Q: How does a nanobody grip a site made largely of strands and loops, where exposed backbone needs hydrogen-bond partners and greasy side chains lie beside charged ones?

A: That is the problem posed by coiled-coil domain-containing protein 25. The structures and binding effects discussed here are all computed, and none is measured.

Q: The target sequence is: MVFYFTSSSVNSSAYTIYMGKDKYENEDLIKYGWPEDIWFHVDKLSSAHVYLRLHKGEKIEDIPKEVLMDCAHLVKANSIQGCKMNNVNVVYTPWSNLKKTADMDVGQIGFHRQKDVKIVTVEKKVNEILNRLEKTKMERFPDLEAEKECRDHEERNEKKAQIQEMKRREKEEMKKKREMDELRSYSSLMKVENMSSNQDGNDSDEFM

The starting nanobody is: EVQLVESGGGLVQAGGSLRLSCVASGISLRGLILAWYRQPPGNERDWVATIYETQINYADSVKGRFTVSRDNAKNTLYLQMNSLEPEDTATYYCWDDIHQIWGQGTLVTVSS

Here is the predicted structure of the unmutated complex.
Amino acid sequence: MVFYFTSSSVNSSAYTIYMGKDKYENEDLIKYGWPEDIWFHVDKLSSAHVYLRLHKGEKIEDIPKEVLMDCAHLVKANSIQGCKMNNVNVVYTPWSNLKKTADMDVGQIGFHRQKDVKIVTVEKKVNEILNRLEKTKMERFPDLEAEKECRDHEERNEKKAQIQEMKRREKEEMKKKREMDELRSYSSLMKVENMSSNQDGNDSDEFM
Amino acid sequence: EVQLVESGGGLVQAGGSLRLSCVASGISLRGLILAWYRQPPGNERDWVATIYETQINYADSVKGRFTVSRDNAKNTLYLQMNSLEPEDTATYYCWDDIHQIWGQGTLVTVSS
């Protein structure tokens, strides 16, 4: 079972947040994460794995502050030890930066690039944030593999369409350049003809 | 290929009703988290309602006036809007929360 939440910012954005029920569901979420997903976890303590799904084209630096704090508070509240503490550090990084190898235990995770792991501090519990998120909560039994395949299929189709549009624009730009070059060549010929025709018996040479 | 298409918007007087439809193509709505949002003219997009199976949540501003439903056989999401007020004037969008797909929107204008 996967819990789903919605976080809204002031700027007309809606963000999907999801969280596994236990460490076994977290293994499936790691396996079938999306490139747009940002993973959140309490630093140095056991906690839930919380994922924020970014919109296509957004980067981790684009997360609105209110959305970032919603995710950080949610993961802190879902840590047995962390929920009782103040000034808890929460780490977050793109799903693609998560490293899970065959020799790792359930619940164990590493990073491909430590420099891509960011930190935010939750000073204390804020009930307003947690109550607002709880009102959006949906309990789902998703087919994670099928949903990721659908996402990957749509990405392949979009990339195909982008390549076709780039080729069309490139062909149009080359056509416009050729037409402009021809116009300049024609204009140069007209100037030579005018210089020739403007000769009227003095020593200056003009072609027309 | 996956599209959401809203319809049913229009001009209505205050106190009136409208029913919006969102028809999906290229994807089944079954098992998805679906939502309605609205964008008032010159303002940000606001959440209206979310549905997952029998679980439904509404924004406080529309509770008791709006009802969300779906018909899986028609692959369609609905928003029944009753007791409309001028403040309900907006472009209404359906949203697939799982695949992050927006519809193109349908305009609702509520005159006083």

Numbering runs sequentially along each chain, without an antibody scheme. Where do the two meet?

A: The binder's CDR1 and CDR2 face the target's Met138 to Arg140 stretch, while CDR3 reaches target Tyr4, Thr16 and Arg53. Every swap is in the binder, and each mutant is compared with the template, the best design so far.

Q: In CDR3, Asp97 hydrogen-bonds through its backbone to target Thr16. What does p.Asp97Asn do?

A: The mutant ranks better and becomes the template. Asn97 keeps that bond, packs against Thr16 and adds a hydrogen bond to target Thr6, which binder Trp95 now touches too. A neutral amide probably suits these uncharged threonines better than a carboxylate, which is costly to strip of water.

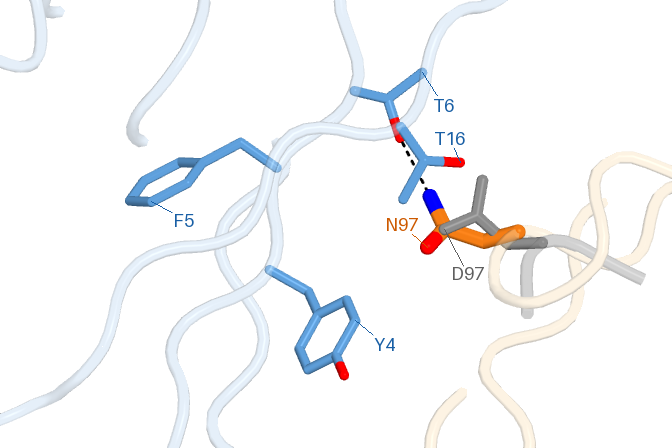
The p.Asp97Asn swap beside target Thr6 and Thr16, with the old side chain gray, the new one orange and target residues blue. These views use one predicted model apiece and draw its polar contacts as dashes; the discussion ignores those that don't recur across predictions.

Q: Trp95, also in CDR3, rests on target Thr6 and Ala14, and Asn97 bonds to Thr6 and Thr16. What about p.Trp95Pro/p.Asn97Tyr?

A: That brings a large predicted loss, with no reliable placement of the binder. Proline removes a broad ring and a backbone hydrogen-bond donor, while tyrosine may crowd the threonines. Either could be responsible.

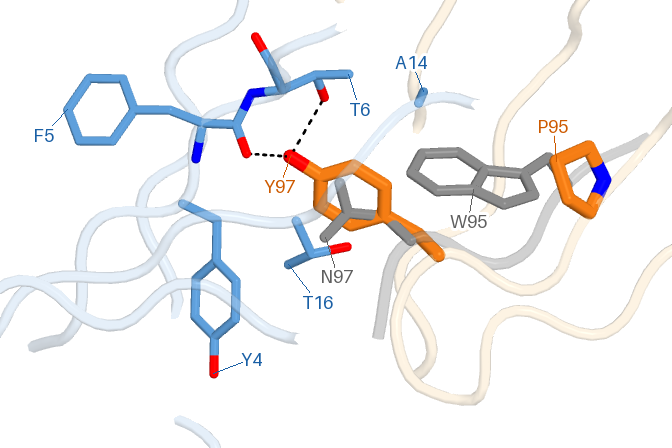
The p.Trp95Pro/p.Asn97Tyr swaps near target Thr6, Ala14 and Thr16.

Q: And p.Asn97Ser, where the amide contacts those two target threonines?

A: This is a better predicted binder and the new template. Ser97 retains only the backbone bond to Thr16, and small contacts shift elsewhere. The contacts do not explain the gain, but the bond to Thr6 appears dispensable.

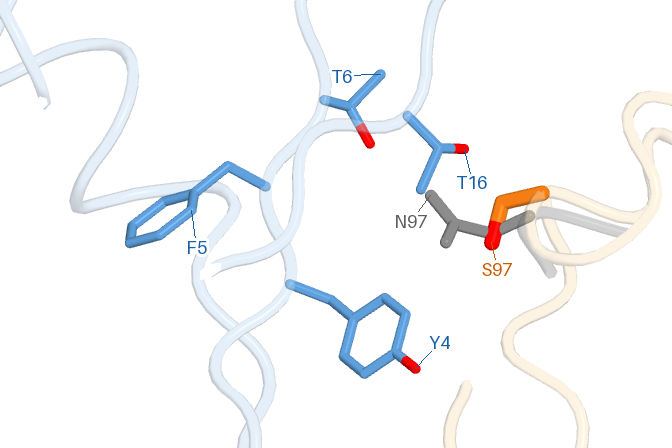
The p.Asn97Ser swap beside target Thr6 and Thr16.

Q: In CDR2, Tyr52 lies against target Met138 and Arg140. How does p.Tyr52Trp fare?

A: It ranks far worse. Trp52 touches both residues and adds target Glu139, while binder His99 loses contact with target Trp34. The larger ring may fit awkwardly, though the contacts hardly account for so large a drop.

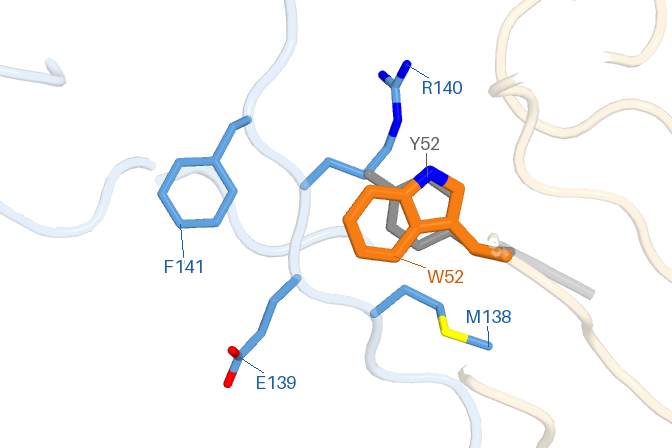
The p.Tyr52Trp swap beside target Met138, Glu139 and Arg140.

Q: In CDR1, Leu32 only grazes target Arg140, while Ile33 nestles among Tyr4, Met138 and Arg140. What follows from p.Leu32Tyr/p.Ile33Gln?

A: The pair is predicted to destabilize the complex greatly, and no dependable binding arrangement emerges. A polar amide may be ill suited to that greasy patch, but tyrosine could also distort the loop, so the cause stays open.

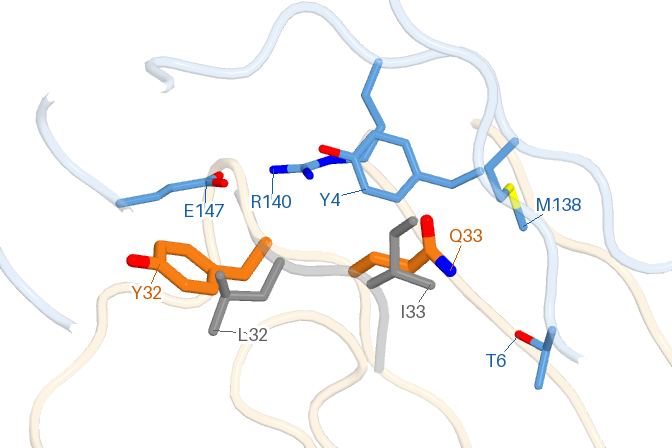
The p.Leu32Tyr/p.Ile33Gln swaps near target Tyr4, Met138 and Arg140.

Q: Take p.Tyr52Val/p.Ile98Asp. Tyr52 covers target Met138 and Arg140, and Ile98 in CDR3 packs against Tyr4 and Arg140, with a backbone bond to Arg53.

A: The result is a much poorer predicted binder, whose position is uncertain. Aspartate might seem a natural partner for the target's arginines, but it gives up nonpolar packing, and valine gives up a ring. Their separate effects are unknown.

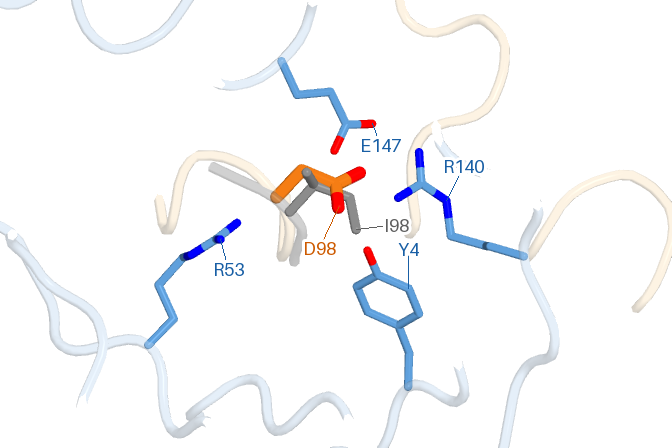
The p.Ile98Asp swap, overlaid on the template's pose, near target Tyr4, Arg53 and Arg140.

Q: Ser28 in CDR1 has no lasting contact with the target. What happens with p.Ser28Pro?

A: The ranking is essentially unchanged, so the template stays. Pro28 also stays clear of the target, and binder His99 loses its contact with target Trp34. The loop seems to accept proline's restricted backbone.

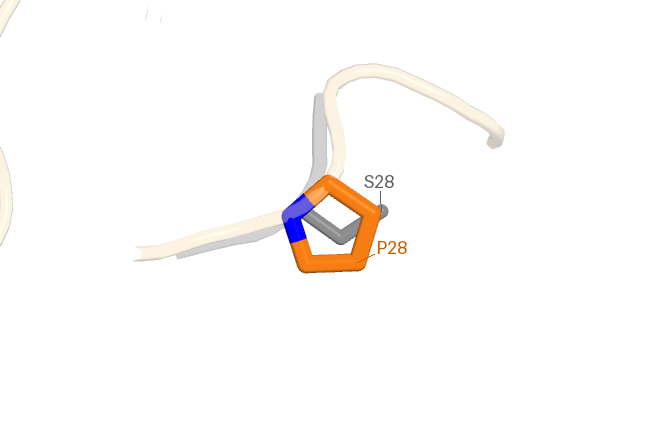
The p.Ser28Pro swap, with no target residue near enough to draw.

Q: How about p.Ile33Trp, at the position that touches target Tyr4, Met138 and Arg140?

A: It ranks far worse, and the binder cannot be placed with confidence. Tryptophan is also hydrophobic, so the likely trouble is too much bulk for the space among those side chains.

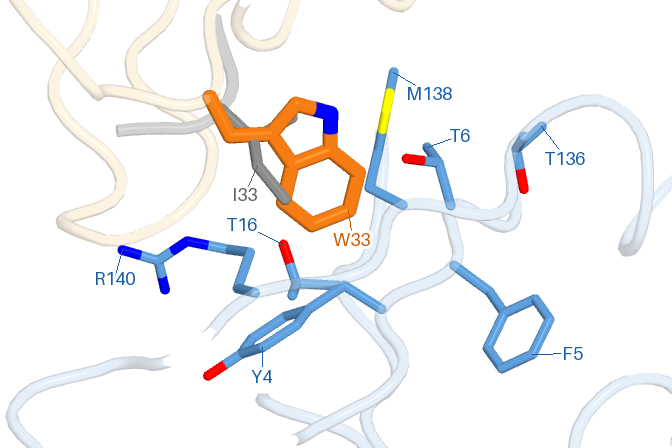
The p.Ile33Trp swap among target Tyr4, Met138 and Arg140.

Q: What does p.Trp95Asn do, replacing the ring that lies over target Thr6 and Ala14?

A: It gives a predicted loss. Asn95 makes no persistent contact with the target. A short polar side chain presumably cannot cover the threonine and alanine methyl groups as the ring does.

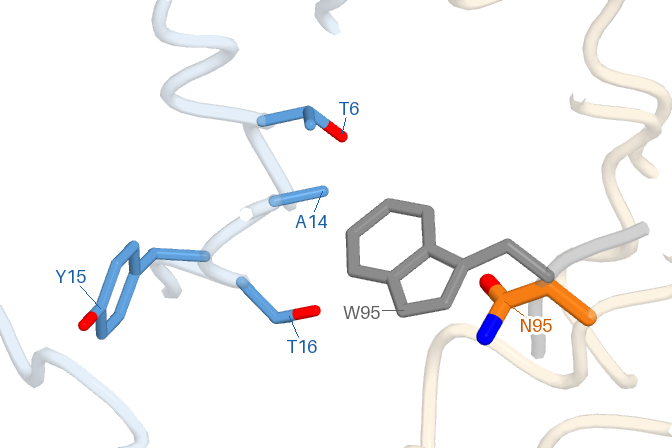
The p.Trp95Asn swap near target Thr6 and Ala14.

Q: In CDR2, Glu53 makes no regular target contact, and Asn57 bonds to the backbone of target Lys135. What about p.Glu53Asp/p.Asn57Arg?

A: Predicted binding is about level, and neither swap is kept. Asp53 stays out of contact. Arg57 bonds to the backbones of target Lys135 and Lys137 and packs against Lys135 and Met138. The cost of ordering a long, positive side chain near lysines may offset those additions.

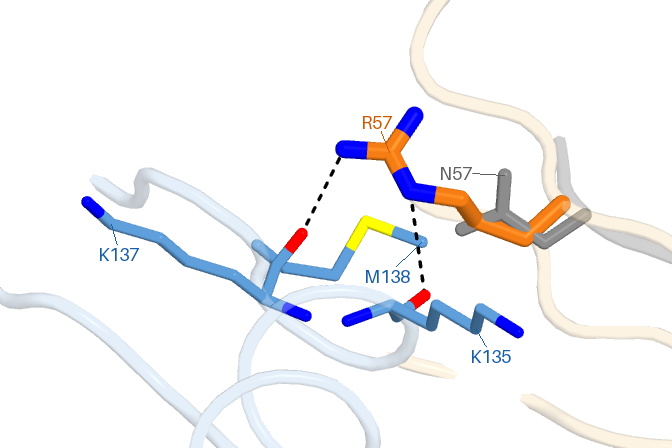
The p.Asn57Arg swap beside target Lys135, Lys137 and Met138.

Q: Ser97 has its backbone bond to target Thr16. Gln100, also in CDR3, bonds to the backbone of target Arg53 and leans on Arg53 and His55. How does p.Ser97Gln/p.Gln100Val compare?

A: It ranks much the same, leaving the template in place. Gln97 keeps the backbone bond, packs on Thr16 and adds bonds to target Thr6 and the Phe5 backbone. Val100 preserves the packing but loses the bond to Arg53. The effects may cancel, or both may be small.

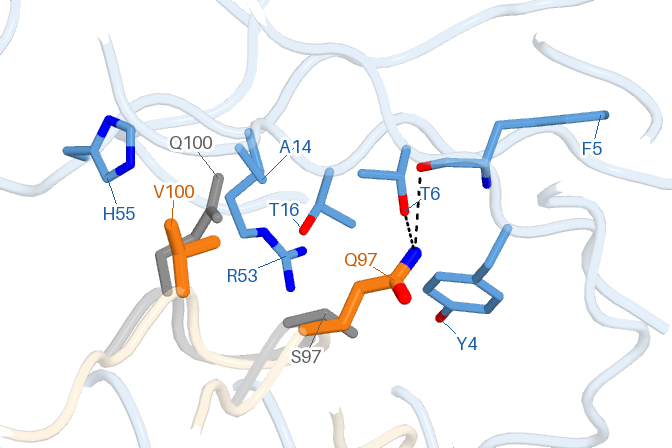
The p.Ser97Gln/p.Gln100Val swaps near target Phe5, Thr6, Thr16, Arg53 and His55.

Q: And p.Ile33Val, which trims one carbon from the residue touching target Tyr4, Met138 and Arg140?

A: This mutant is a poorer predicted binder. Val33 reaches only Arg140. Taken with the tryptophan result, that suggests a close size requirement, with isoleucine long enough to span the patch without crowding it.

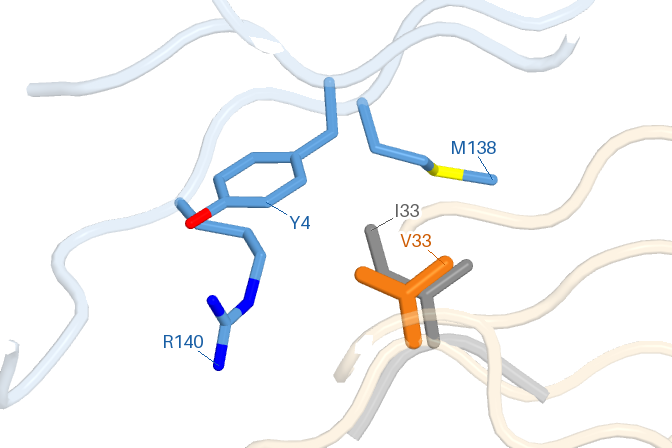
The p.Ile33Val swap beside target Tyr4, Met138 and Arg140.

Q: In CDR1, Ser28 sits away from the target, and Gly31 bonds through its backbone to target Arg140. What comes of p.Ser28Pro/p.Gly31Gln?

A: The pair is predicted to stabilize the complex, and both swaps enter the template. Pro28 makes no steady contact, and Gln31 keeps the same backbone bond. Binder Tyr52 and Gln100 gain packing on target Glu139 and Thr16 respectively, while some other contacts fade. Proline alone changes little, which points to Gln31 or the combination. A less flexible loop is a plausible reason.

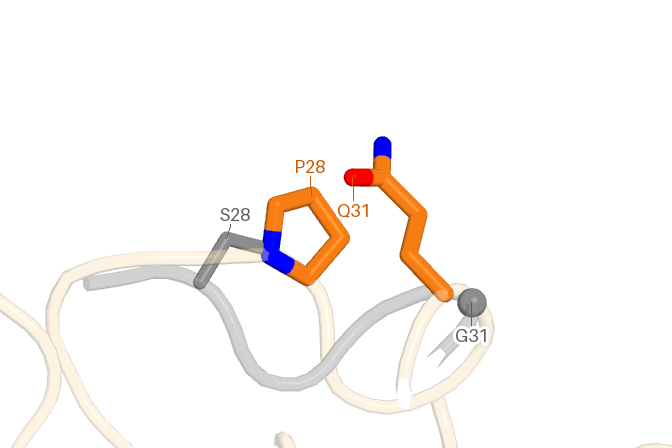
The p.Ser28Pro/p.Gly31Gln swaps, with no target residue near enough to draw.

Q: On this template, Tyr52 touches target Met138, Glu139 and Arg140. What does p.Tyr52Trp do here?

A: It ranks worse. Trp52 still packs on Met138 and Arg140, but trades packing on Glu139 for a bond to its backbone. Tyrosine's shape seems to suit this surface better in both settings.

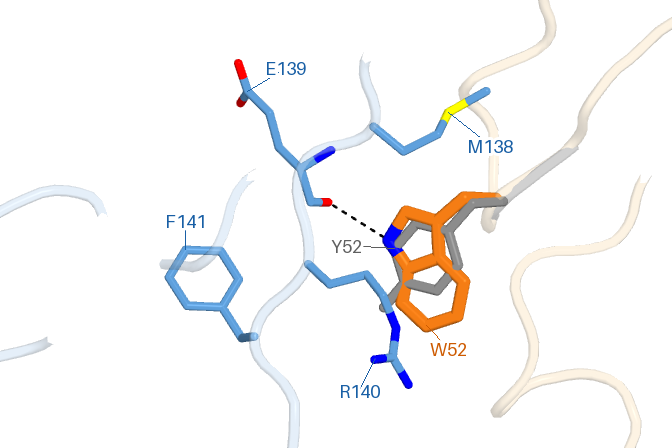
The p.Tyr52Trp swap near target Met138, Glu139 and Arg140.

Q: Asn57 bonds to the backbone of target Lys135. What is the effect of p.Asn57Asp?

A: The predicted loss is large, and no trustworthy pose remains. Asparagine and arginine can both donate a hydrogen bond to a backbone carbonyl. Aspartate cannot, and its charge would probably repel that oxygen despite the lysines nearby.

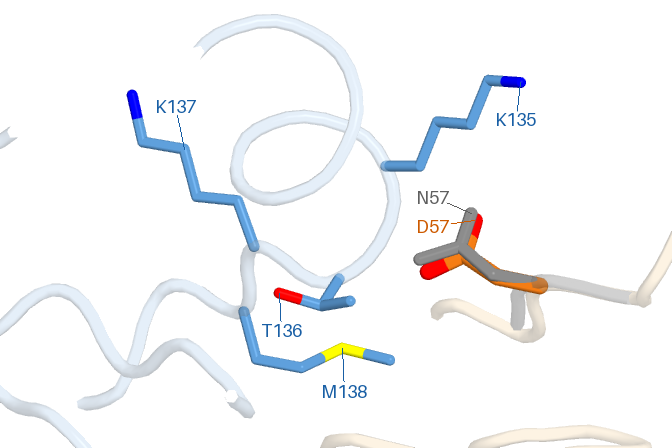
The p.Asn57Asp swap, overlaid on the template's pose, near target Lys135 and Lys137.

Q: Consider p.Tyr52Trp/p.Asn57Arg, replacing both the ring on target Met138 to Arg140 and the amide bonded to Lys135.

A: Together they make a poorer predicted binder. Trp52 bonds to the Glu139 backbone, and Arg57 again reaches the backbones of Lys135 and Lys137. Tryptophan alone also ranks worse, so it is the likelier cause, and arginine's extra contacts do not make up for it.

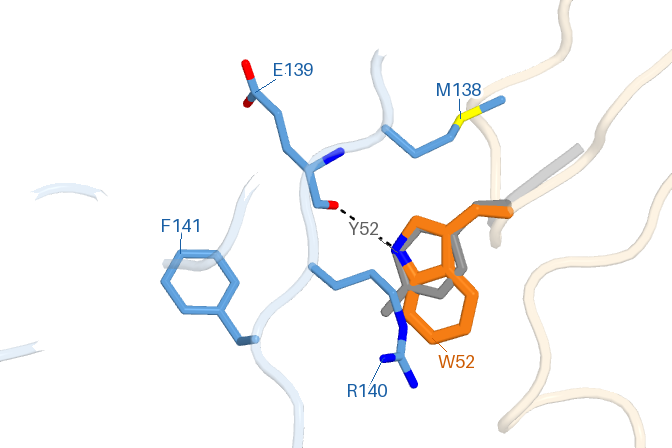
The p.Tyr52Trp swap alongside target Met138, Glu139 and Arg140.

Q: Arg30 in CDR1 has no stable target contact, and Ser97 bonds through its backbone to target Thr16. What about p.Arg30Ser/p.Ser97Ala?

A: There is no appreciable predicted change, and the template stands. Ser30 stays out of contact and Ala97 keeps the backbone bond, suggesting that the serine hydroxyl at 97 matters little. A salt bridge appears between binder Asp60 and target Lys135, with no net benefit.

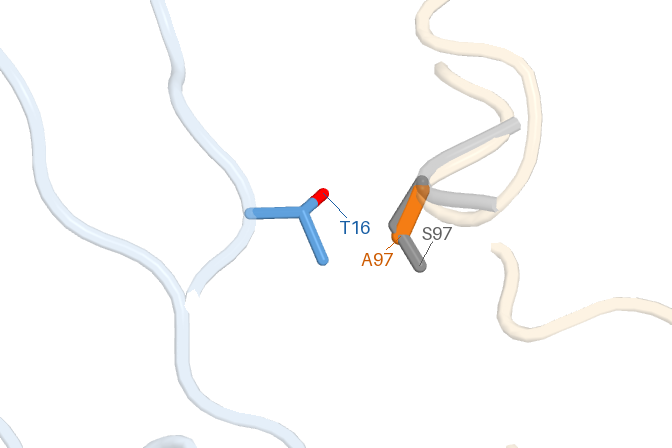
The p.Ser97Ala swap beside target Thr16.

Q: Which design ranks best overall?

A: The one carrying p.Ser28Pro/p.Gly31Gln/p.Asp97Ser, which is a far better predicted binder than the start and has a confidently modelled interface.

Its sequence is: EVQLVESGGGLVQAGGSLRLSCVASGIPLRQLILAWYRQPPGNERDWVATIYETQINYADSVKGRFTVSRDNAKNTLYLQMNSLEPEDTATYYCWDSIHQIWGQGTLVTVSS

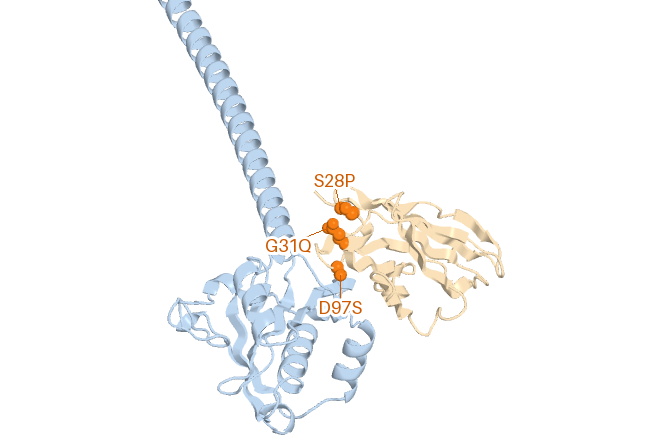
The whole final complex, with the target pale blue, the binder pale orange and the side chains that differ from the start as orange spheres.

Q: What does this target want from a binder?

A: The predictions favor closely fitted packing around target Tyr4, Met138 and Arg140, supplied by binder Ile33, Tyr52 and Ile98, although Ile98 is never varied alone. They also favor the broad ring of Trp95 over target Thr6 and Ala14.

Around that packing, hydrogen bonds involving backbone atoms hold the modelled interface together. Binder position 57 needs a donor for the target's Lys135 backbone, and asparagine suffices. Position 97 does well with an uncharged residue such as serine, with its backbone bonded to target Thr16. In CDR1, Pro28 with Gln31 is preferred, keeping the backbone bond to target Arg140.

The predictions argue against aspartate at binder positions 57 and 97, tryptophan at 33 or 52, and trimming Ile33 or Trp95. They also give little reason to chase extra contacts, since several mutants add them and rank no better.